Designing a minibinder against an Acinetobacter phage tail assembly protein

The target is a phage tail assembly protein from Acinetobacter, or possibly one domain of it: MTIKKDYIQEEAGTNQITLSRAYGGIGEISMREPTVQDLLSAELQAKGKSDAEQEITMFANLCEITPDFIKSLGLKDYKRIQESYRLFTE

The starting binder has 92 residues: SLEELEEILEQLRIKQERLIREIKRILKRELQNNPKLVKEVEKLENAKAFKAFYEKHKGLLSDEVQYIVKKKIERLMRVEKAMKAVIAAINS

In silico complex, binder last:
Amino acid sequence: MTIKKDYIQEEAGTNQITLSRAYGGIGEISMREPTVQDLLSAELQAKGKSDAEQEITMFANLCEITPDFIKSLGLKDYKRIQESYRLFTE
Amino acid sequence: SLEELEEILEQLRIKQERLIREIKRILKRELQNNPKLVKEVEKLENAKAFKAFYEKHKGLLSDEVQYIVKKKIERLMRVEKAMKAVIAAINS
């Protein structure tokens, strides 16, 4: 049983994540379902980088946004992205 | 403060559980043709167990998967080391 969050709407195999505020006019992010290939790709893209950079790379790929956009988020909104990923992998 | 240490520990535990799930998903896909090994992977619970499994069975993994699984196990070891340090601080 998955606990729903107000800011995450499950829709056709994606999670629609409402941000707590807009960043450059963007107030919502769509995360697709992670696959094993996504895990492999993010590790290879972030080869030689920190653990934090690998995580940001993976989320950027899954949400089709830039790593710089993710780095610009307030911590509250970064945690919303983490929660969306957790819901897919429970 | 004790409250801060407990929050740090909770965040580390969440990261540990995530890494464990990720490593299991990769290994189960790679070893899907060996149901006995897949069941063995399901029982692995920590970095030490994953490292022992990896060293024993890495020859069954492609070079790419060997690299990736090794990196994730190393991250898991760092997380578990940090957890031990935080627990020691809480208990001091």

Nothing here is measured: the structures are computed, and every effect on binding is a judgment drawn from how a model rates the predicted interface.

1. What does Q11D do, given that Gln11, on the binder's first helix, has no lasting contact with the target? The variant is predicted to bind far better, and it becomes the template, the design on which further mutations are made and against which they are compared. Asp11 only grazes the target's Lys79, while binder residues Arg21 and Glu22 gain packing against target residues Glu90 and Tyr85, respectively. Attraction to the lysine may contribute, but so light a contact does not explain so large a gain.

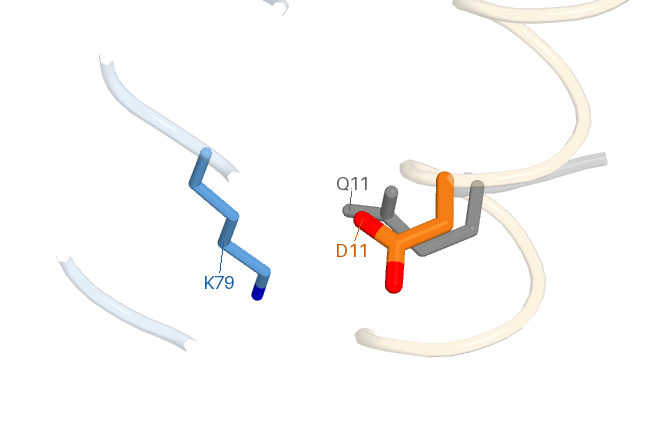
Q11D beside the target's Lys79, with the old side chain in gray, the new one in orange and the target in blue. In every panel, a dashed line is a polar contact in that particular model; the description keeps to bonds found in a majority of the models.

2. Arg78, on the binder's fourth helix, forms a salt bridge with the target's Asp51, so what happens with R78Q? Predicted affinity is lower, and the template keeps its arginine. Gln78 makes no consistent contact, although the binder's Lys15 now pairs with Asp51. That substitute bridge apparently does not make up for the original.

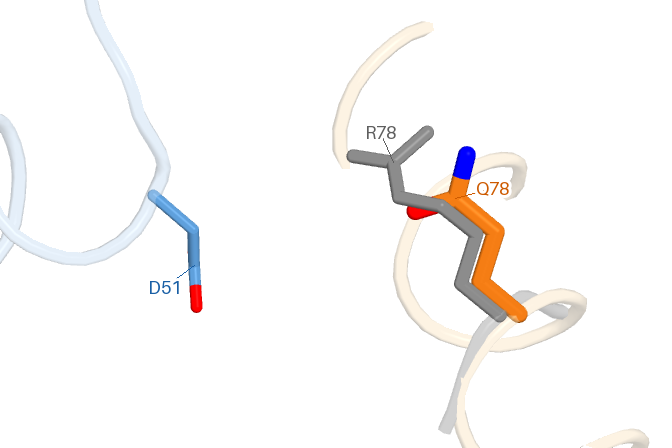
R78Q shown with Asp51 of the target.

3. How does the binder respond to E22S, when its Glu22, on the first helix, rests against the target's Leu39 and Tyr85 and hydrogen-bonds to that tyrosine? The mutation is predicted to weaken binding greatly and is dropped. The variant cannot be placed on the target with confidence, so its contacts are unknown. Serine is probably too short to supply either the packing or the hydrogen bond.

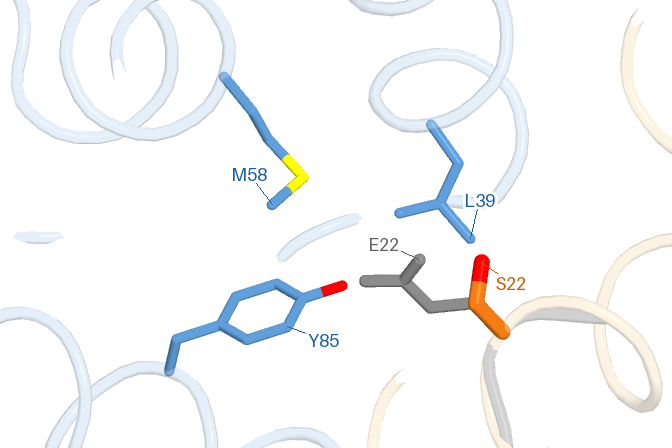
E22S laid onto the template's pose, near target residues Leu39, Met58 and Tyr85.

4. What follows from R29Q, which replaces a first-helix arginine that lies against the target's Val36? This variant is predicted to bind worse, and Arg29 stays. Gln29 still touches Val36, so the contacts alone do not account for the difference. One possibility is that arginine's long chain and broad, flat end cover the valine more fully.

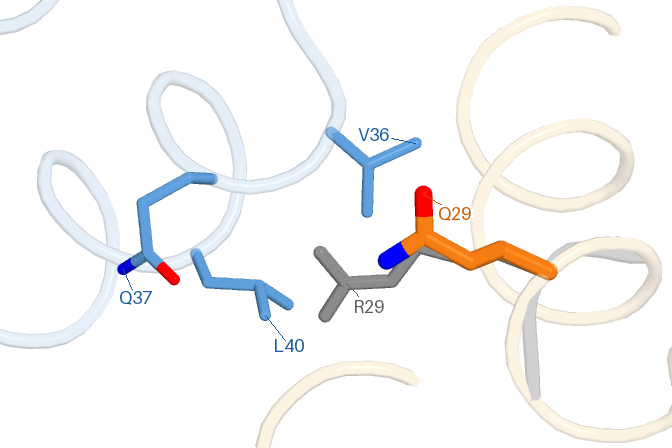
R29Q with the target's Val36, Gln37 and Leu40.

5. The binder's Tyr67, on the fourth helix, leans on the target's Lys47; how does Y67Q fare? It is predicted to impair binding and is not carried forward. Gln67 has no stable partner, and the binder's Glu22 also loses its packing against the target's Tyr85. An aromatic ring offers a wide surface to the carbon chain of a lysine, and that support may help seat the rest of the binder.

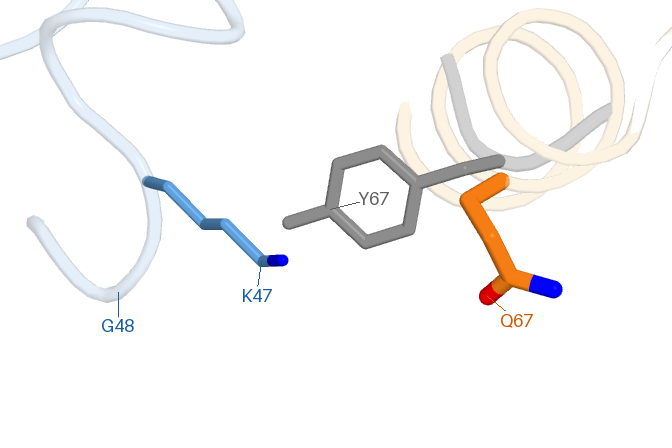
Y67Q next to Lys47 and Gly48 of the target.

6. What if E22M puts a long, nonpolar side chain in place of the binder's Glu22, which touches the target's Leu39 and Tyr85 and hydrogen-bonds to the latter? Predicted affinity is far lower, so the template is unchanged. No reliable bound arrangement emerges. Since methionine has the reach that serine lacks, the two variants together suggest that length is not enough and that the carboxylate, with its bond to Tyr85, matters.

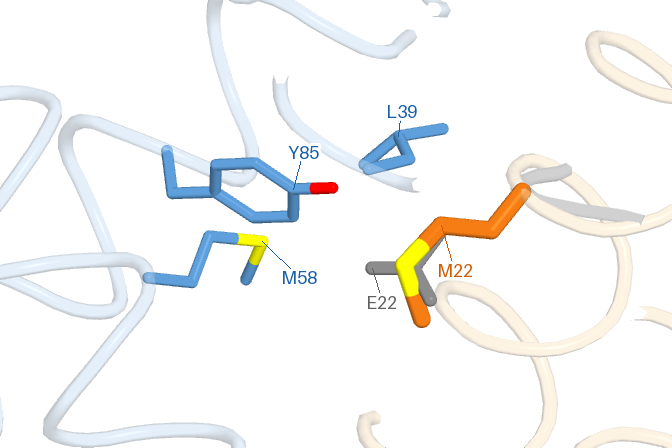
E22M superimposed on the template's pose, with the target's Leu39, Met58 and Tyr85.

7. Arg75, on the binder's fourth helix, forms salt bridges with the target's Glu43 and Asp51 and also packs against Asp51, so what does R75K do? The mutation is predicted to be harmful and is set aside. Lys75 keeps the bridge to Glu43, still touches Asp51 and hydrogen-bonds to the target's Gln54, but the bridge to Asp51 is gone. Arginine's branched guanidinium group can probably span two acids more readily than lysine's single amino group.

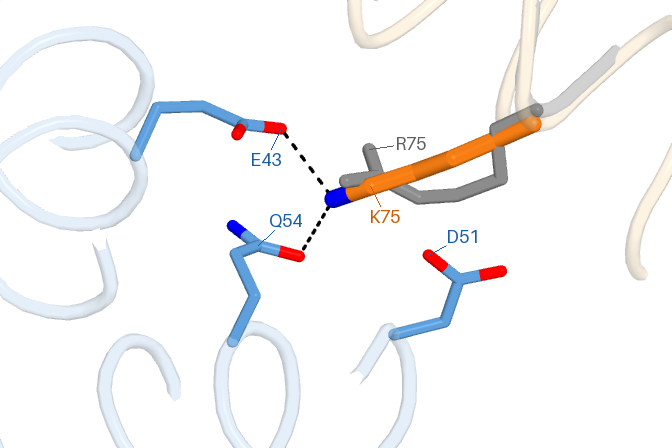
R75K among target residues Glu43, Asp51 and Gln54.

8. What is the effect of F50L, on the binder's third helix, where Phe50 makes no regular contact with the target? Predicted binding is about the same, and the template retains Phe50. Leu50 does not engage the target either. Exchanging one hydrophobic residue for another away from the interface presumably leaves the binding surface intact.

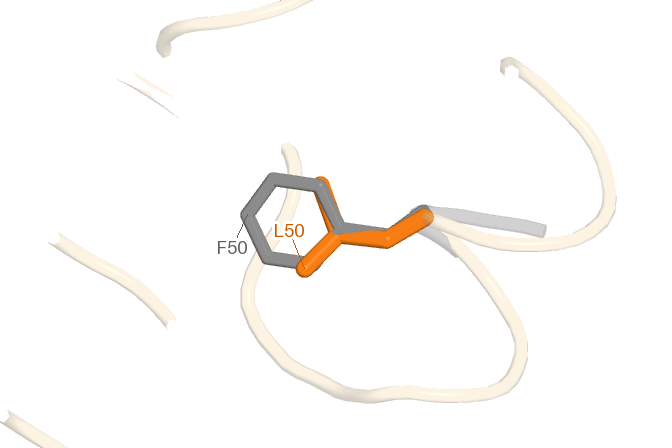
F50L, with no target residue near enough to be drawn.

9. How does R29V turn out, trading the binder arginine that lies on the target's Val36 for a small hydrophobic residue? The variant is predicted to bind far worse and is discarded. Its position on the target is too uncertain for contacts to be read. Short, branched valine may cover too little of Val36, and it is also less favorable in a helix than arginine or glutamine.

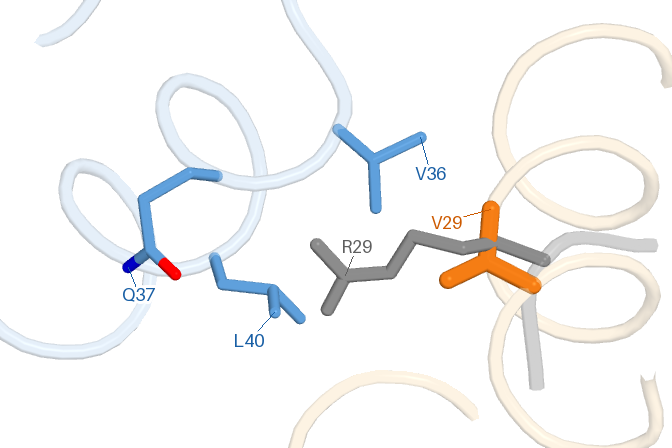
R29V shown with Val36, Gln37 and Leu40 of the target.

10. The binder's Arg18, on the first helix, sits against the target's Glu55 and Tyr85 and forms a salt bridge with Glu55; what comes of R18D? The charge reversal is predicted to weaken binding and is not kept. Asp18 merely brushes the target's Arg86, while binder residues Asp11 and Lys15 gain salt bridges to target residues Lys79 and Glu55, respectively. These seem not to offset the likely costs of losing the packing on Tyr85 and placing an acid near Glu55.

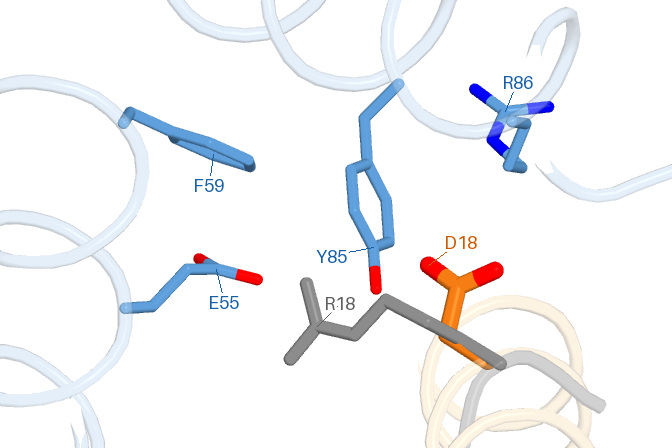
R18D with the target's Glu55, Phe59, Tyr85 and Arg86.

11. What happens when E64F and R75A come together on the binder's fourth helix, where Glu64 touches the target's Leu44 and Arg75 bridges the target's Glu43 and Asp51? The pair is predicted to impair binding severely, and neither mutation is adopted. The model finds no dependable placement for this variant. Losing both salt bridges is a plausible cause in light of R75K, but the part played by Phe64 cannot be separated out.

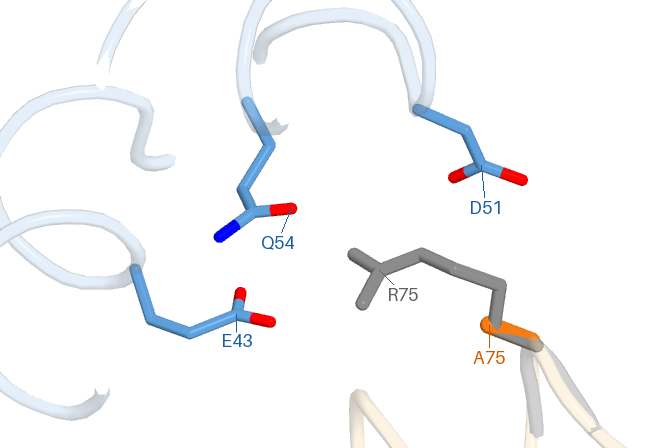
R75A laid onto the template's pose, beside the target's Glu43, Asp51 and Gln54.

12. Ile68, on the binder's fourth helix, nestles against the target's Leu40, Glu43 and Leu44, so what does removing one carbon with I68V do? Predicted affinity is far higher, and this variant becomes the template, now carrying Q11D and I68V. Val68 touches the same target residues, so no new partner explains the gain. The smaller side chain may simply let the helix settle more comfortably against them.

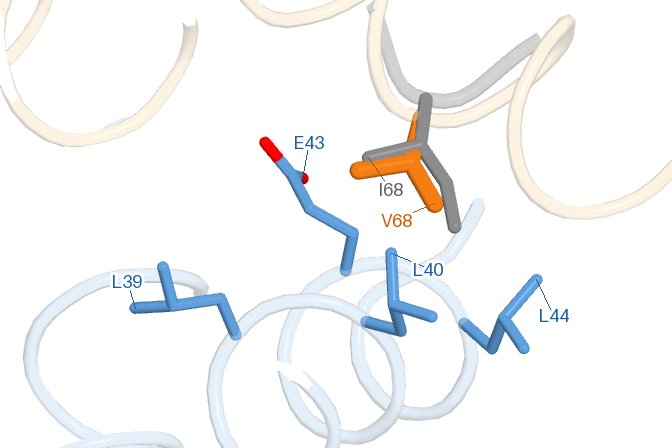
I68V facing target residues Leu39, Leu40, Glu43 and Leu44.

13. How does the new template take R21Y, on the first helix, where Arg21 rests on the target's Glu90? The mutation is predicted to be very harmful and is left behind. Tyr21 finds no lasting contact, and the binder adopts a different pose. A flexible, positive side chain near the target's acidic end may help set the binder's orientation, though the shift makes any local explanation uncertain.

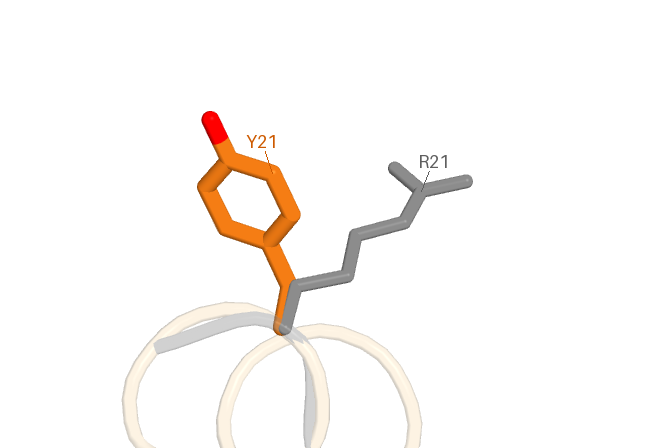
R21Y with the previous binder laid onto the new pose, and no target residue close enough to draw.

14. What about R29H, which puts a ring where the binder's Arg29 meets the target's Val36? It is predicted to be harmless but brings no clear gain, so the template stays as it is. His29 also lies against Val36. Taken with the glutamine and valine variants, this suggests that a broad, flat group suits the site, whether guanidinium or imidazole.

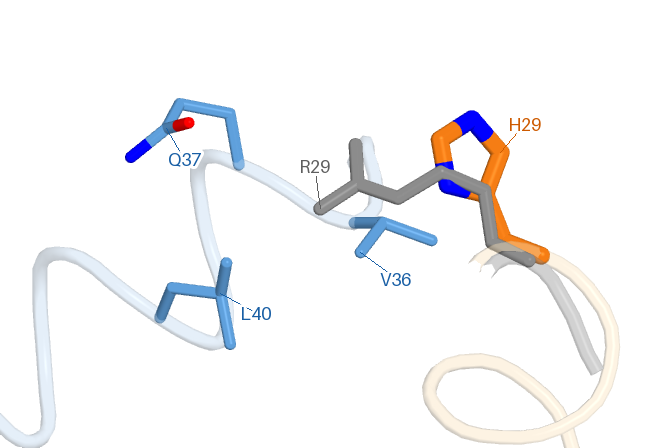
R29H near the target's Val36, Gln37 and Leu40.

15. What do R18V and R29F do together, given that the binder's Arg18 bridges to the target's Glu55 and touches its Tyr85, while the binder's Arg29 covers the target's Val36? The combination is predicted to strengthen binding, and both mutations enter the template. Val18 packs against the target's Tyr85 and Arg86, and Phe29 against Val36. Arg86 also gains a contact with the binder's Ile14, though it now lies close to the like charge of the binder's Arg21. Nonpolar packing may outweigh the lost salt bridge, but neither mutation is tested alone, so neither can take the credit.

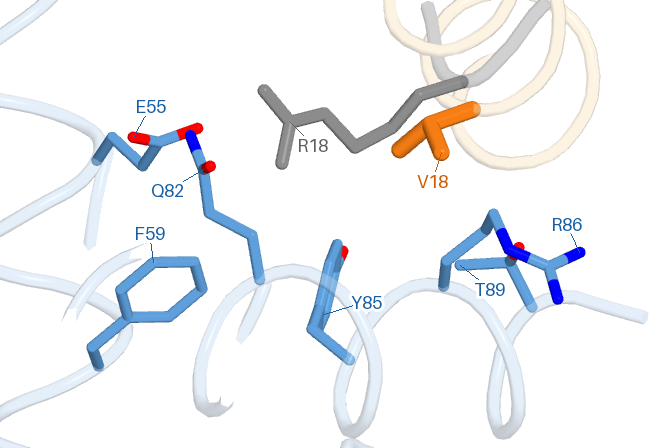
R18V with target residues including Glu55, Tyr85 and Arg86.

16. The binder's Arg21 now sits near the target's Arg86, hydrogen-bonds to its Thr89 and touches both Thr89 and Glu90, while the binder's Arg78 pairs with the target's Asp51; what results from R21I with R78I? The variant is predicted to bind worse, and both arginines stay. Ile21 keeps only the packing on Thr89, Ile78 has no consistent partner, and the binder's Val18 loses contact with Arg86. The lost interactions probably cost more than any relief of charge repulsion returns, although each mutation's share is unknown.

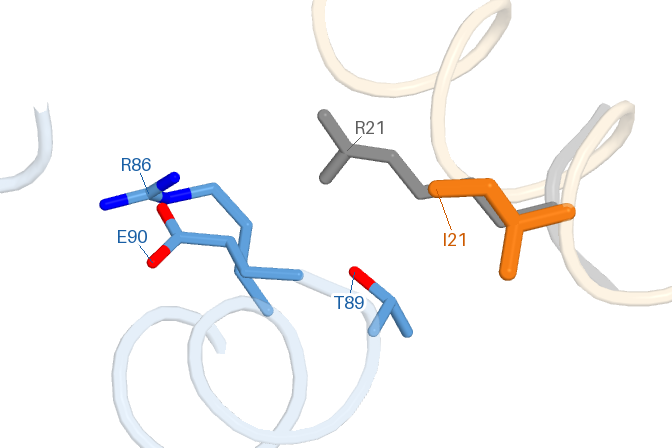
R21I alongside Arg86, Thr89 and Glu90 of the target.

17. What does I14K change, on the binder's first helix, where Ile14 lies against the target's Arg86? Predicted affinity hardly moves, and the template keeps Ile14. Lys14 preserves that packing and adds a salt bridge to the target's Glu83. The bridge may be offset by the cost of taking charged groups out of water, or of bringing a lysine close to an arginine.

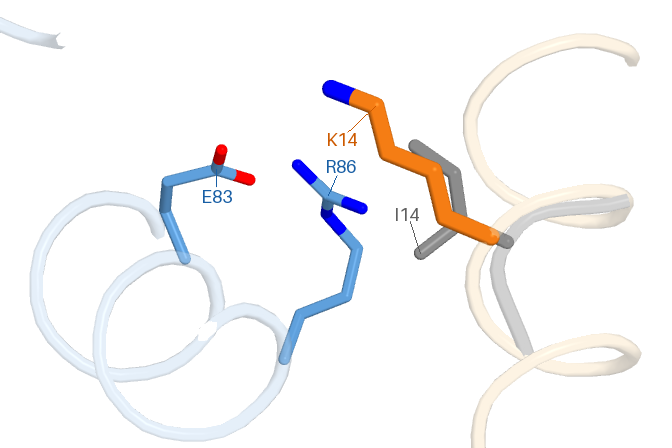
I14K with the target's Glu83 and Arg86.

18. Lys15, on the binder's first helix, forms a salt bridge with the target's Glu55, so how does K15A fare? The variant is predicted to bind about as well as the template, which is left unchanged. Ala15 makes no regular contact with the target. The bridge may contribute little, or alanine's strong preference for helices may compensate for its loss.

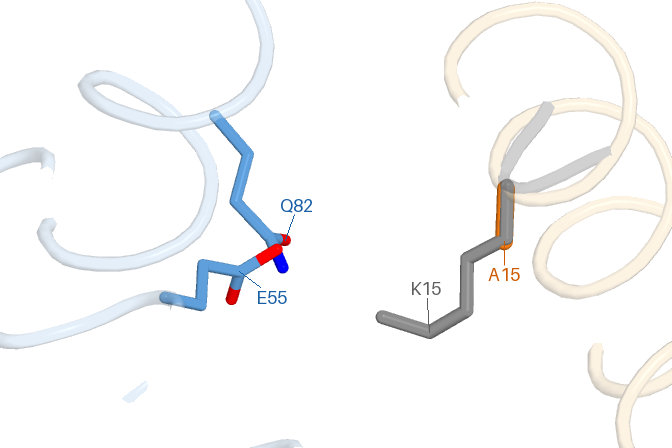
K15A shown with target residues Glu55 and Gln82.

The best design overall is variant 15, which carries Q11D, R18V, R29F and I68V. It is predicted to bind far better than the starting binder, and its interface is modelled with confidence. Its sequence is: SLEELEEILEDLRIKQEVLIREIKRILKFELQNNPKLVKEVEKLENAKAFKAFYEKHKGLLSDEVQYVVKKKIERLMRVEKAMKAVIAAINS

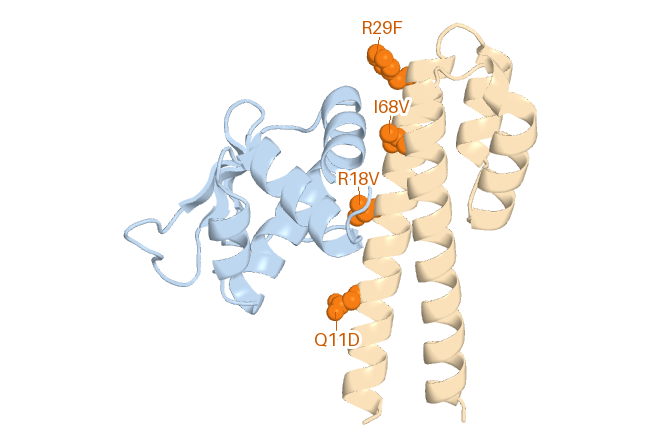
The final complex, with the target in pale blue, the binder in pale orange and the side chains that differ from the start as orange spheres.

Against this target, the predictions favor a binder that engages through its first and fourth helices. On the first, they favor glutamate at position 22 to hydrogen-bond with the target's Tyr85, and arginine at 21 beside the target's Thr89 and Glu90. Position 29 appears to need a broad, flat side chain over the target's Val36: arginine and histidine serve about equally, and phenylalanine is favored in combination with valine at 18, which meets the target's Tyr85 and Arg86. Aspartate at 11 is strongly preferred to glutamine, for reasons the contacts leave unclear.

On the fourth helix, the predictions favor valine over isoleucine at 68, against the target's Leu40, Glu43 and Leu44, and tyrosine at 67, against its Lys47. They also favor arginines at 75 and 78, facing the acidic patch formed by the target's Glu43 and Asp51. Salt bridges are not all equally valuable, since adding one from binder position 14 or removing one from 15 leaves predicted binding much the same.

The binder residues to avoid, on these predictions, are serine or methionine at 22, tyrosine at 21, glutamine or valine at 29, aspartate at 18, glutamine at 67 or 78, and even the conservative lysine at 75. The pairs E64F with R75A and R21I with R78I are also disfavored, and each removes an arginine from that acidic patch.